Scientist: This site on a bacterial VOC family protein is mostly β-strand, with aromatic side chains lying among acidic and basic ones. How does a binder cover the greasy parts while satisfying the charges around them?

The target sequence is: MNAVKQILVPVSDMDAAVDFYTTRFGFPLKFRDGDRYAALDGGSVTIALTSGEESLAGASVTFSVVTADVGSLVAAARGAGVTVASDIAQGPHETRAVLRDRDGNPVVVYSKTT

The starting design, an 88-residue minibinder, is: GPRNITLPQFGLTLTIFRLEDDDDEDDIRVLVIVKDKDGKILVIMIANLNKDESSVIILYNGDPEAAQIVKDFLFDEDFRRAISLLSR

The two are predicted to dock like this:
């Protein structure tokens, strides 16, 4: 079954962004990896603050969907005329892609590589 | 190089080193050094991030509670999605 896993928020100043979300909304900082990534507990969903290569949809706020087979999902989407903004890429723990809906909103889709 | 991950809710910092000489391209073997806020080493472990917590070998256990927290964290889905370091 597909599921939404994170809200992905690109940031330019990780210290300032972490301070904003923790102070203004009280979201606990679950963990932080330098200036690349910070995971906040948004209550019902993880908010991932991202920078650089971790910002998979560039400057856009987006969300991630886990799927059993991203390759099959992307192939079916292409056959249906869906825009694939970033083609399938391999990471250490996942295979991922970025689709765009009809309004141009990005959606990160991924599956575990093993 | 090594990656430094902070777990502020637990007052822990992890230094994670990718272990080389792995013939299995699906293995992501790491050495993890767990420290408290003052830099005191609490736990040292080896894990395969592409497997599960049964892959964890504890080399030094100065704080069993911290060891369990870190085992849970290393295989947490949010962390596994975060760590691009392990792609080289």
């Amino acid at each position: 079954m597909n599921a939404v896993k994170q809200i992905l928020v690109p940031v330019s100043d990780m210290d300032a962004a972490v301070d904003f979300y923790t102070t203004r909304f009280g979201f606990p900082l679950k963990f932080r990896d330098g200036d690349r990534y910070a995971a906040l507990d948004g209550g019902s969903v993880t908010i991932a603050l991202t920078s650089g290569e971790e910002s998979l949809a560039g400057a856009s706020v987006t969300f991630s969907v886990v799927t059993a087979d991203v390759g099959s999902l992307v192939a079916a989407a292409r056959g249906a005329g869906v825009t694939v903004a970033s083609d399938i890429a391999q990471g250490p723990h996942e295979t991922r892609a970025v689709l765009r809906d009809r309004d141009g909103n990005p959606v990160v889709v991924y599956s575990k590589t093993t | 190089g090594p990656r430094n991950i902070t777990l502020p809710q637990f007052g822990l910092t992890l230094t994670i080193f990718r272990l080389e000489d792995d013939d299995d391209e699906d293995d992501i073997r790491v050495l993890v050094i767990v420290k408290d806020k003052d830099g005191k080493i609490l736990v040292i472990m080896i894990a395969n991030l592409n497997k599960d917590e049964s892959s964890v070998i504890i080399l030094y256990n100065g704080d069993p509670e911290a060891a369990q927290i870190v085992k849970d964290f290393l295989f947490d889905e949010d962390f596994r999605r975060a760590i691009s370091l392990l792609s080289r």

Colleague: It begins by pairing its first strand with the target's backbone at R32 and laying its second helix across the site. All the structures and binding changes here are computed, not measured.

Scientist: The first variant combines R3→V, L7→I and S87→E. Binder R3 forms a salt bridge with target D33, L7 rests against target F31, and S87 against target P92. What happens?

Colleague: It is predicted to bind worse, with no reliable placement on the target. Losing the salt bridge may contribute, but the three mutations can't be separated. The starting design remains the baseline.

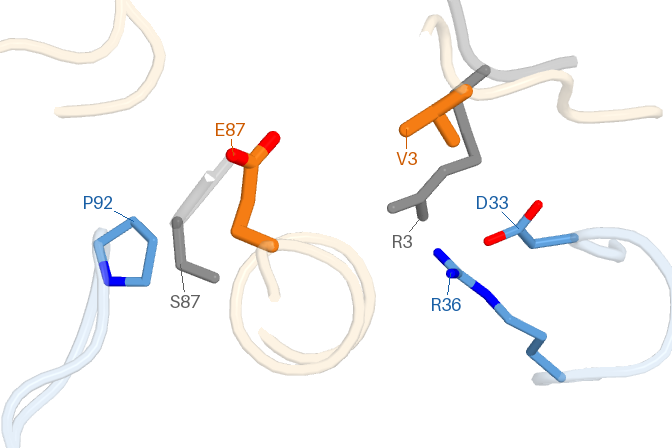
R3→V and S87→E near target D33, R36 and P92, with old side chains gray, new ones orange and target residues blue. The close-ups each come from a single predicted structure, whose polar contacts are dashed; a bond that most other predictions lack is treated as absent in the text.

Scientist: What about D27→R, in a binder loop with no lasting target contact?

Colleague: Predicted binding is about the same. The arginine finds no partner either, which probably explains why the charge reversal matters little. It isn't kept.

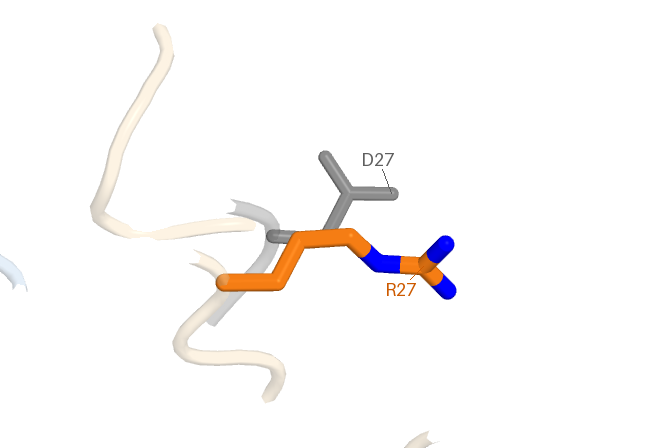
D27→R, with no target residue close enough to draw.

Scientist: In the second helix, R80 only grazes target H93 and L85 has no regular partner. How do R80→I and L85→M fare?

Colleague: The pair is predicted to bind better and becomes the baseline. I80 stays clear of the target, while M85 nestles against target L8, Y37 and L56. That hydrophobic packing could help, though either mutation may be responsible.

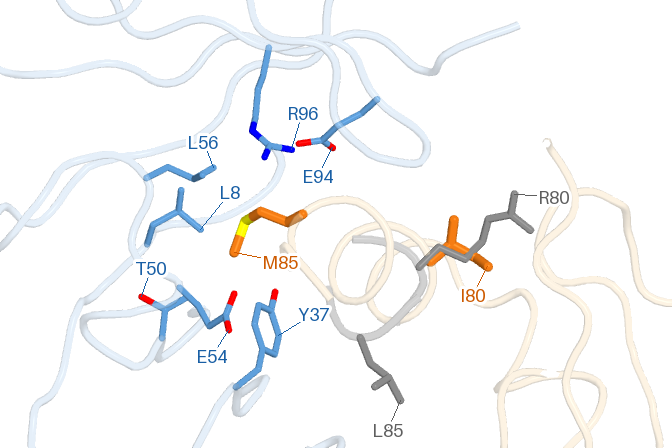
L85→M and R80→I, with the old binder overlaid on the new pose, near target L8, Y37 and L56.

Scientist: And N4→Q? That first-strand asparagine just brushes target R32, D33 and G34.

Colleague: This one is predicted to bind worse, so N4 stays. Glutamine brushes the same residues, and the local contacts don't explain the loss.

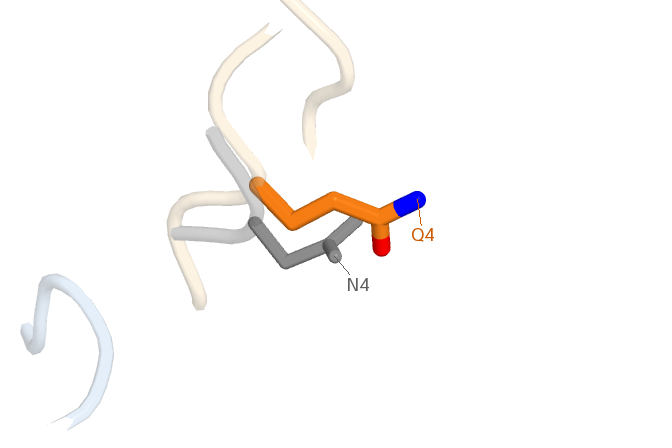
N4→Q, with no target residue near enough to show.

Scientist: Binder D78, in the second helix, makes a salt bridge with target K30 and both hydrogen-bonds to and leans on target T46. What does D78→H do?

Colleague: It is predicted to bind far worse. Histidine keeps the T46 contacts but loses the salt bridge, suggesting that the negative charge is what counts.

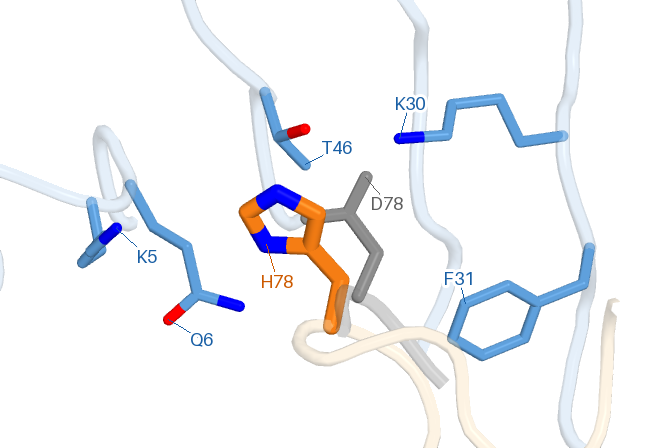
D78→H beside target K30, F31 and T46.

Scientist: Suppose that same aspartate, with its K30 and T46 contacts, undergoes D78→Q instead?

Colleague: Again the variant is predicted to bind far worse, and it has no dependable docked position. A neutral amide can hydrogen-bond but cannot balance the lysine's charge. The baseline keeps D78.

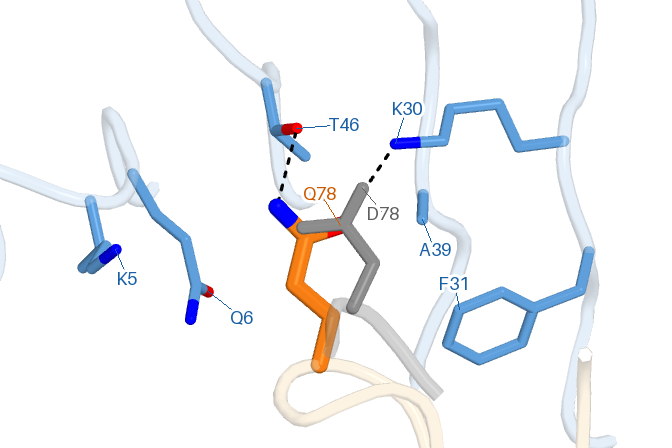
D78→Q near target K5, K30 and T46.

Scientist: Binder R3 pairs with target D33 but also lies against the like-charged target R36. What comes of R3→F?

Colleague: The variant is predicted to bind far worse and is dropped. Phenylalanine hardly reaches either residue. The salt bridge appears to be worth more than any relief from repulsion.

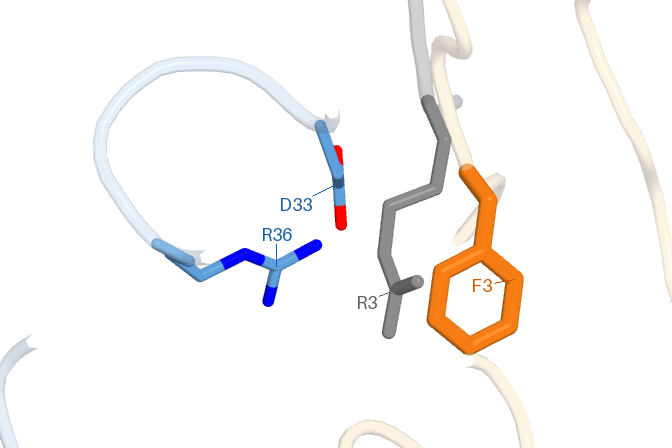
R3→F next to target D33 and R36.

Scientist: How about A82→Y, where the helix's alanine sits against target F31 and Y37?

Colleague: Tyrosine is predicted to bind better, giving a new baseline. It keeps both aromatic neighbors and adds packing and a hydrogen bond with target D33. A ring with a polar tip seems suited to this boundary between greasy and charged surface. Elsewhere, binder R18, N50 and D76 engage target H93, K112 and K30, respectively.

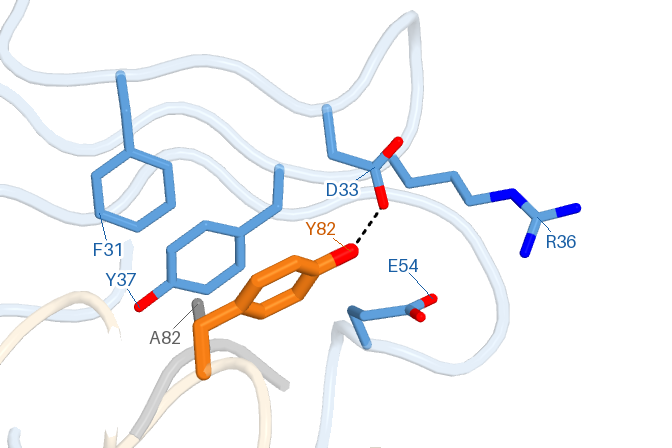
A82→Y among target F31, D33 and Y37.

Scientist: Binder M85 now lies against target E54 and L56, with a backbone hydrogen bond to target R96. What if M85→L restores the leucine?

Colleague: The prediction is essentially unchanged, and M85 stays. Leucine settles against target R96 instead. With Y82 present, at least, methionine seems dispensable, which cautions against crediting it for the earlier gain.

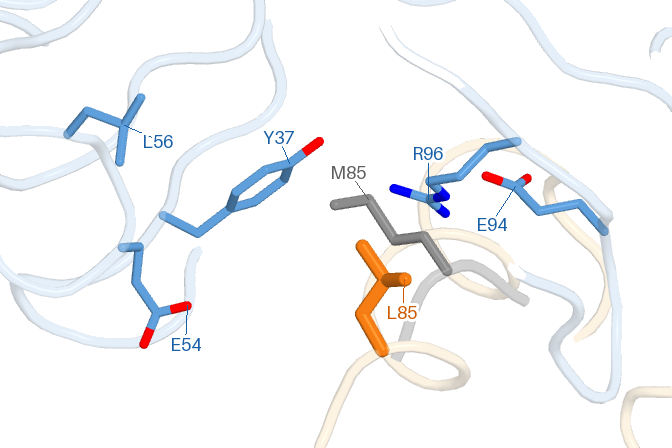
M85→L near target E54, L56 and R96.

Scientist: Take three loop mutations: P8→A, D23→F and D76→E. Binder P8 touches target L29, D23 skims target P92, and D76 bridges to target K30.

Colleague: Together they leave predicted binding about level and aren't adopted. A8 and E76 make only glancing contact, and F23 makes none that lasts. These loop contacts may be secondary.

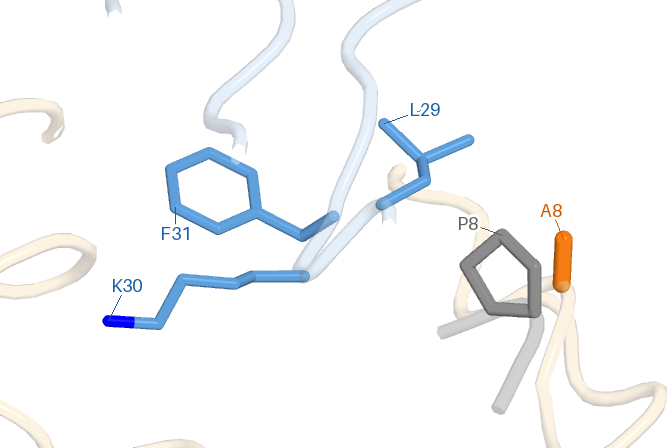
P8→A beside target L29, K30 and F31.

Scientist: What about R18→K with R81→E? Binder R18, on the second strand, hydrogen-bonds to target H93. In the helix, R81 hydrogen-bonds to target Q6, bridges to target E94 and rests on target Y110.

Colleague: That variant is predicted to bind worse and is set aside. K18 keeps its hydrogen bond. E81 hydrogen-bonds to Y110 but loses the salt bridge and puts an acid near E94, making it the likelier cause.

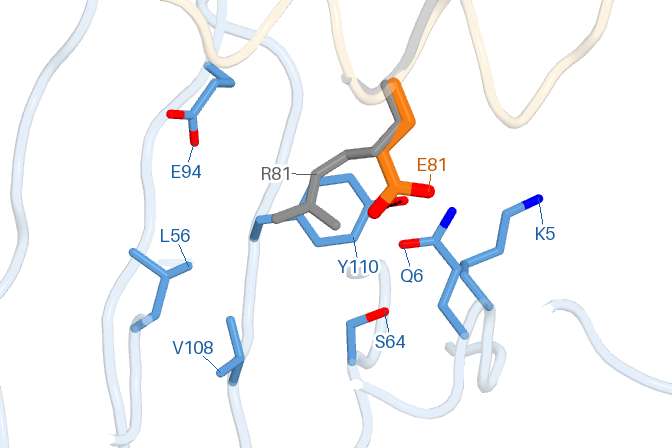
R81→E near target Q6, E94 and Y110.

Scientist: Consider R3→Y, D78→W and S87→W. R3 and D78 hold salt bridges to target D33 and K30, while S87 now has no stable contact.

Colleague: It is predicted to bind far worse, with no trustworthy arrangement to inspect. Removing both bridges is a plausible cause, consistent with the single mutations at 3 and 78. None is kept.

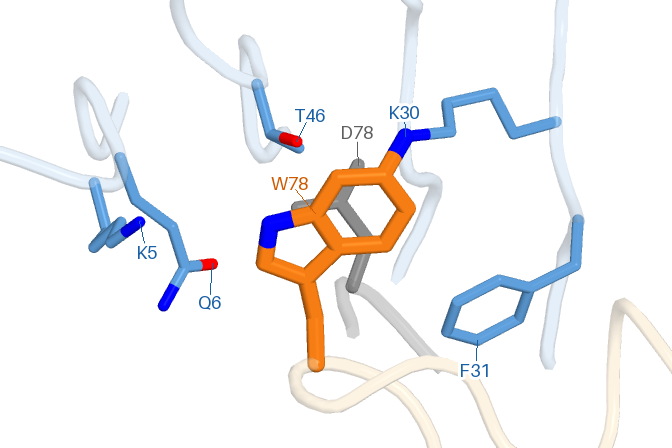
D78→W near target K30, F31 and T46.

Scientist: And R81→Y alone, replacing the arginine that contacts target Q6, E94 and Y110?

Colleague: Tyrosine here is predicted to bind worse. It lies against target Q6, Y37 and Y110, but that packing apparently can't replace the arginine's salt bridge and hydrogen bond. R81 stays.

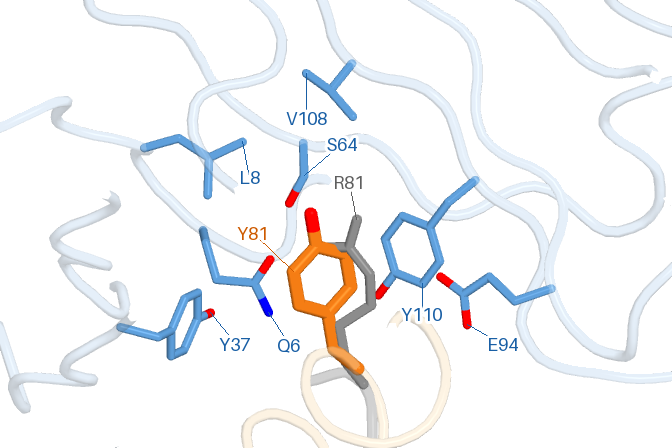
R81→Y among target Q6, Y37, E94 and Y110.

Scientist: In the same helix, F79 packs against target F31 and L86 scarcely meets target E54. What do F79→E and L86→I give?

Colleague: A variant predicted to bind far worse, so the baseline holds. The binder shifts, and I86 has no persistent contact. E79 gains a salt bridge to target K30 and still touches F31, but a carboxylate is probably a poor substitute for a ring there. Neither mutation is isolated.

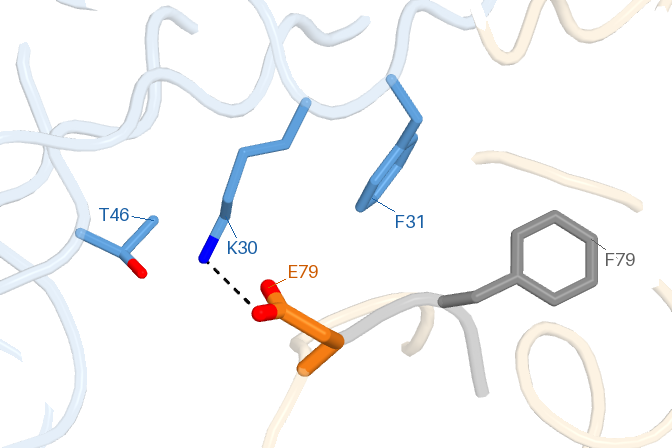
F79→E, with the old binder overlaid on the new pose, near target K30, F31 and T46.

Scientist: Next come E25→D, K51→Q and Y82→A. Binder E25 touches target T113, K51 has no regular partner, and Y82 contacts target F31, D33 and Y37.

Colleague: The combination is predicted to bind worse and isn't retained. Neither D25 nor Q51 engages the target, and A82 loses D33. That fits the earlier benefit of tyrosine, although the loop mutations may contribute.

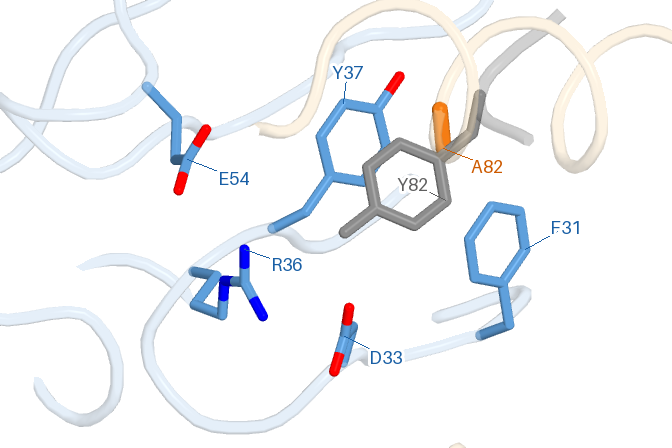
Y82→A beside target F31, D33 and Y37.

Scientist: How about R18→F, R81→Q and M85→I? The old residues contact target H93; target Q6, E94 and Y110; and target E54, L56 and R96, respectively.

Colleague: They are predicted to bind worse and are discarded. F18 loses H93, and I85 sits against target Y37 and E54. Q81 hydrogen-bonds to Y110 but cannot form the E94 bridge. Any of these could matter.

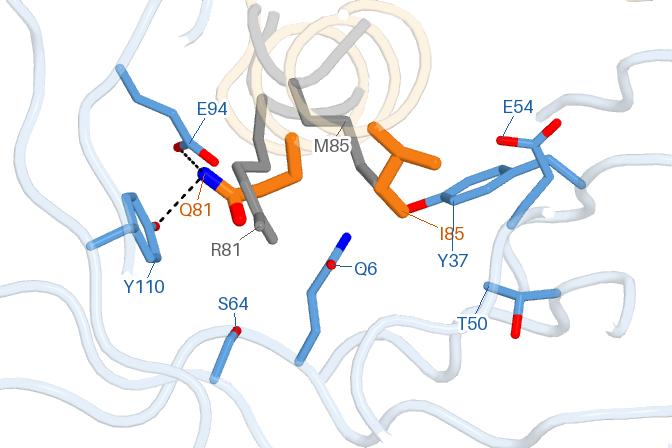
R81→Q and M85→I near target Y37, E54, E94 and Y110.

Scientist: On the binder's third strand, I28 leans on target H93. What does I28→V change?

Colleague: Predicted binding barely moves, and I28 remains. Valine touches neighboring target P92 instead, so this loop seems to accept either branched side chain.

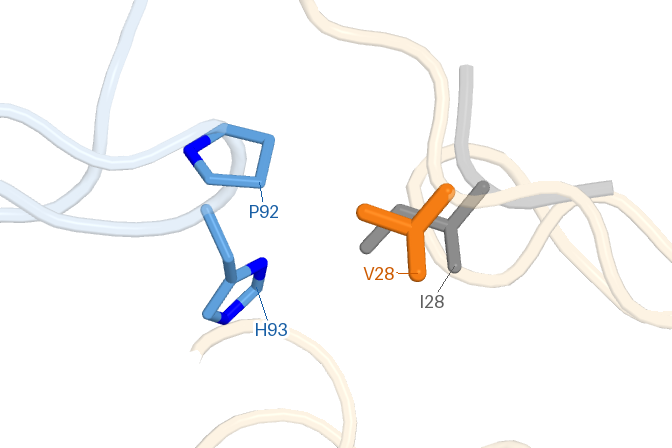
I28→V beside target P92 and H93.

Scientist: What of P8→I, R81→K and R88→L? P8 touches target L29, R81 contacts target Q6, E94 and Y110, and R88 has no consistent partner.

Colleague: This set is predicted to bind worse, leaving the baseline in place. I8 still touches L29, and L88 stays free. K81 keeps the E94 bridge and Y110 packing but loses the Q6 hydrogen bond, while binder M85 loses contacts too. Charge alone may be insufficient at 81, though lysine isn't tested by itself.

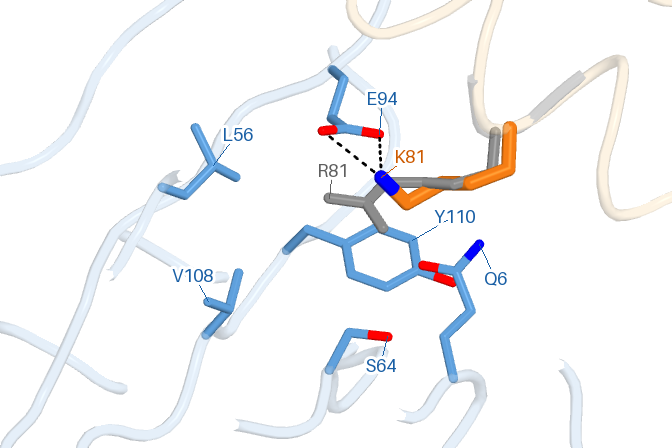
R81→K near target Q6, E94 and Y110.

Scientist: And E25→K, S84→E and L86→I? Binder E25 touches target T113, S84 rests on target H93, and L86 only skims target E54.

Colleague: The variant is predicted to bind better and becomes the baseline. E84 keeps the H93 contact and adds a salt bridge to target K112, while K25 and I86 merely graze target H93 and E54. Binder M85 also picks up target Y37 and E94. The new charge pair is a plausible reason, but the credit belongs to the set.

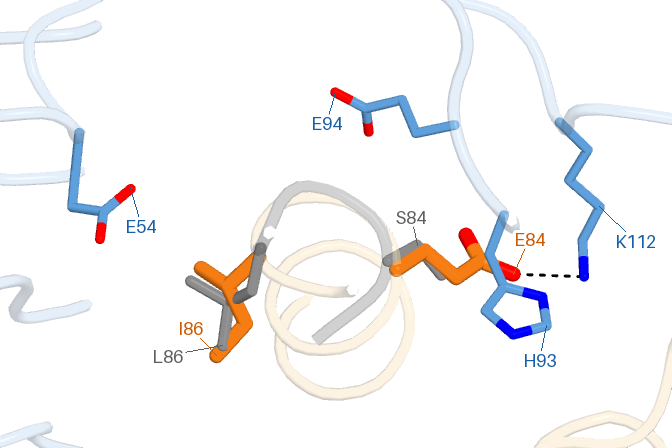
S84→E and L86→I near target E54, H93, E94 and K112.

Scientist: Which design comes out best overall?

Colleague: That last one, carrying E25→K, R80→I, A82→Y, S84→E, L85→M and L86→I. It is predicted to bind far better than the start, with a confidently modelled interface.

Its sequence is: GPRNITLPQFGLTLTIFRLEDDDDKDDIRVLVIVKDKDGKILVIMIANLNKDESSVIILYNGDPEAAQIVKDFLFDEDFIRYIEMISR

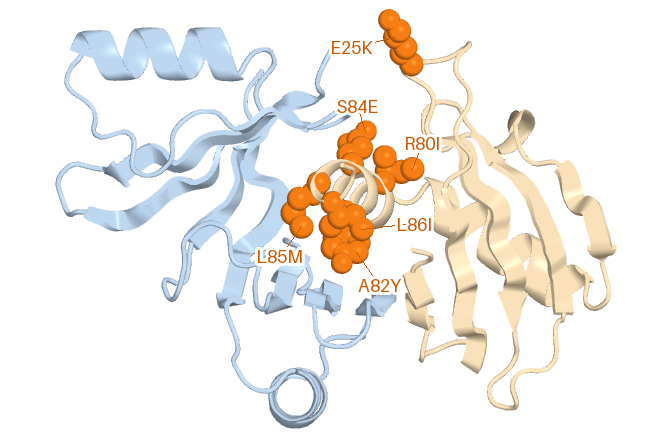
The final complex, target pale blue and binder pale orange, with side chains that differ from the start as orange spheres.

Scientist: So what does this target want from a binder?

Colleague: The predictions favor a hydrophobic center ringed by matched charges. Binder I5, L7, F73 and F79 gather around target F31, while T6 pairs with the backbone of target R32. At binder position 82, tyrosine is favored, covering target F31 and Y37 while hydrogen-bonding to target D33.

Around that center, they favor arginine at binder position 3 for target D33, aspartate at 78 for target K30, and arginine at 81 for target Q6, E94 and Y110. Glutamate at 84, facing target K112, is promising but seen only alongside other mutations. Position 85 accepts methionine or leucine, and 27 and 28 show some latitude.

The predictions argue against trading the charges at 3, 78 or 81 for aromatic or neutral side chains, against lengthening N4 to glutamine and, less certainly, against putting an acid at 79 or 81.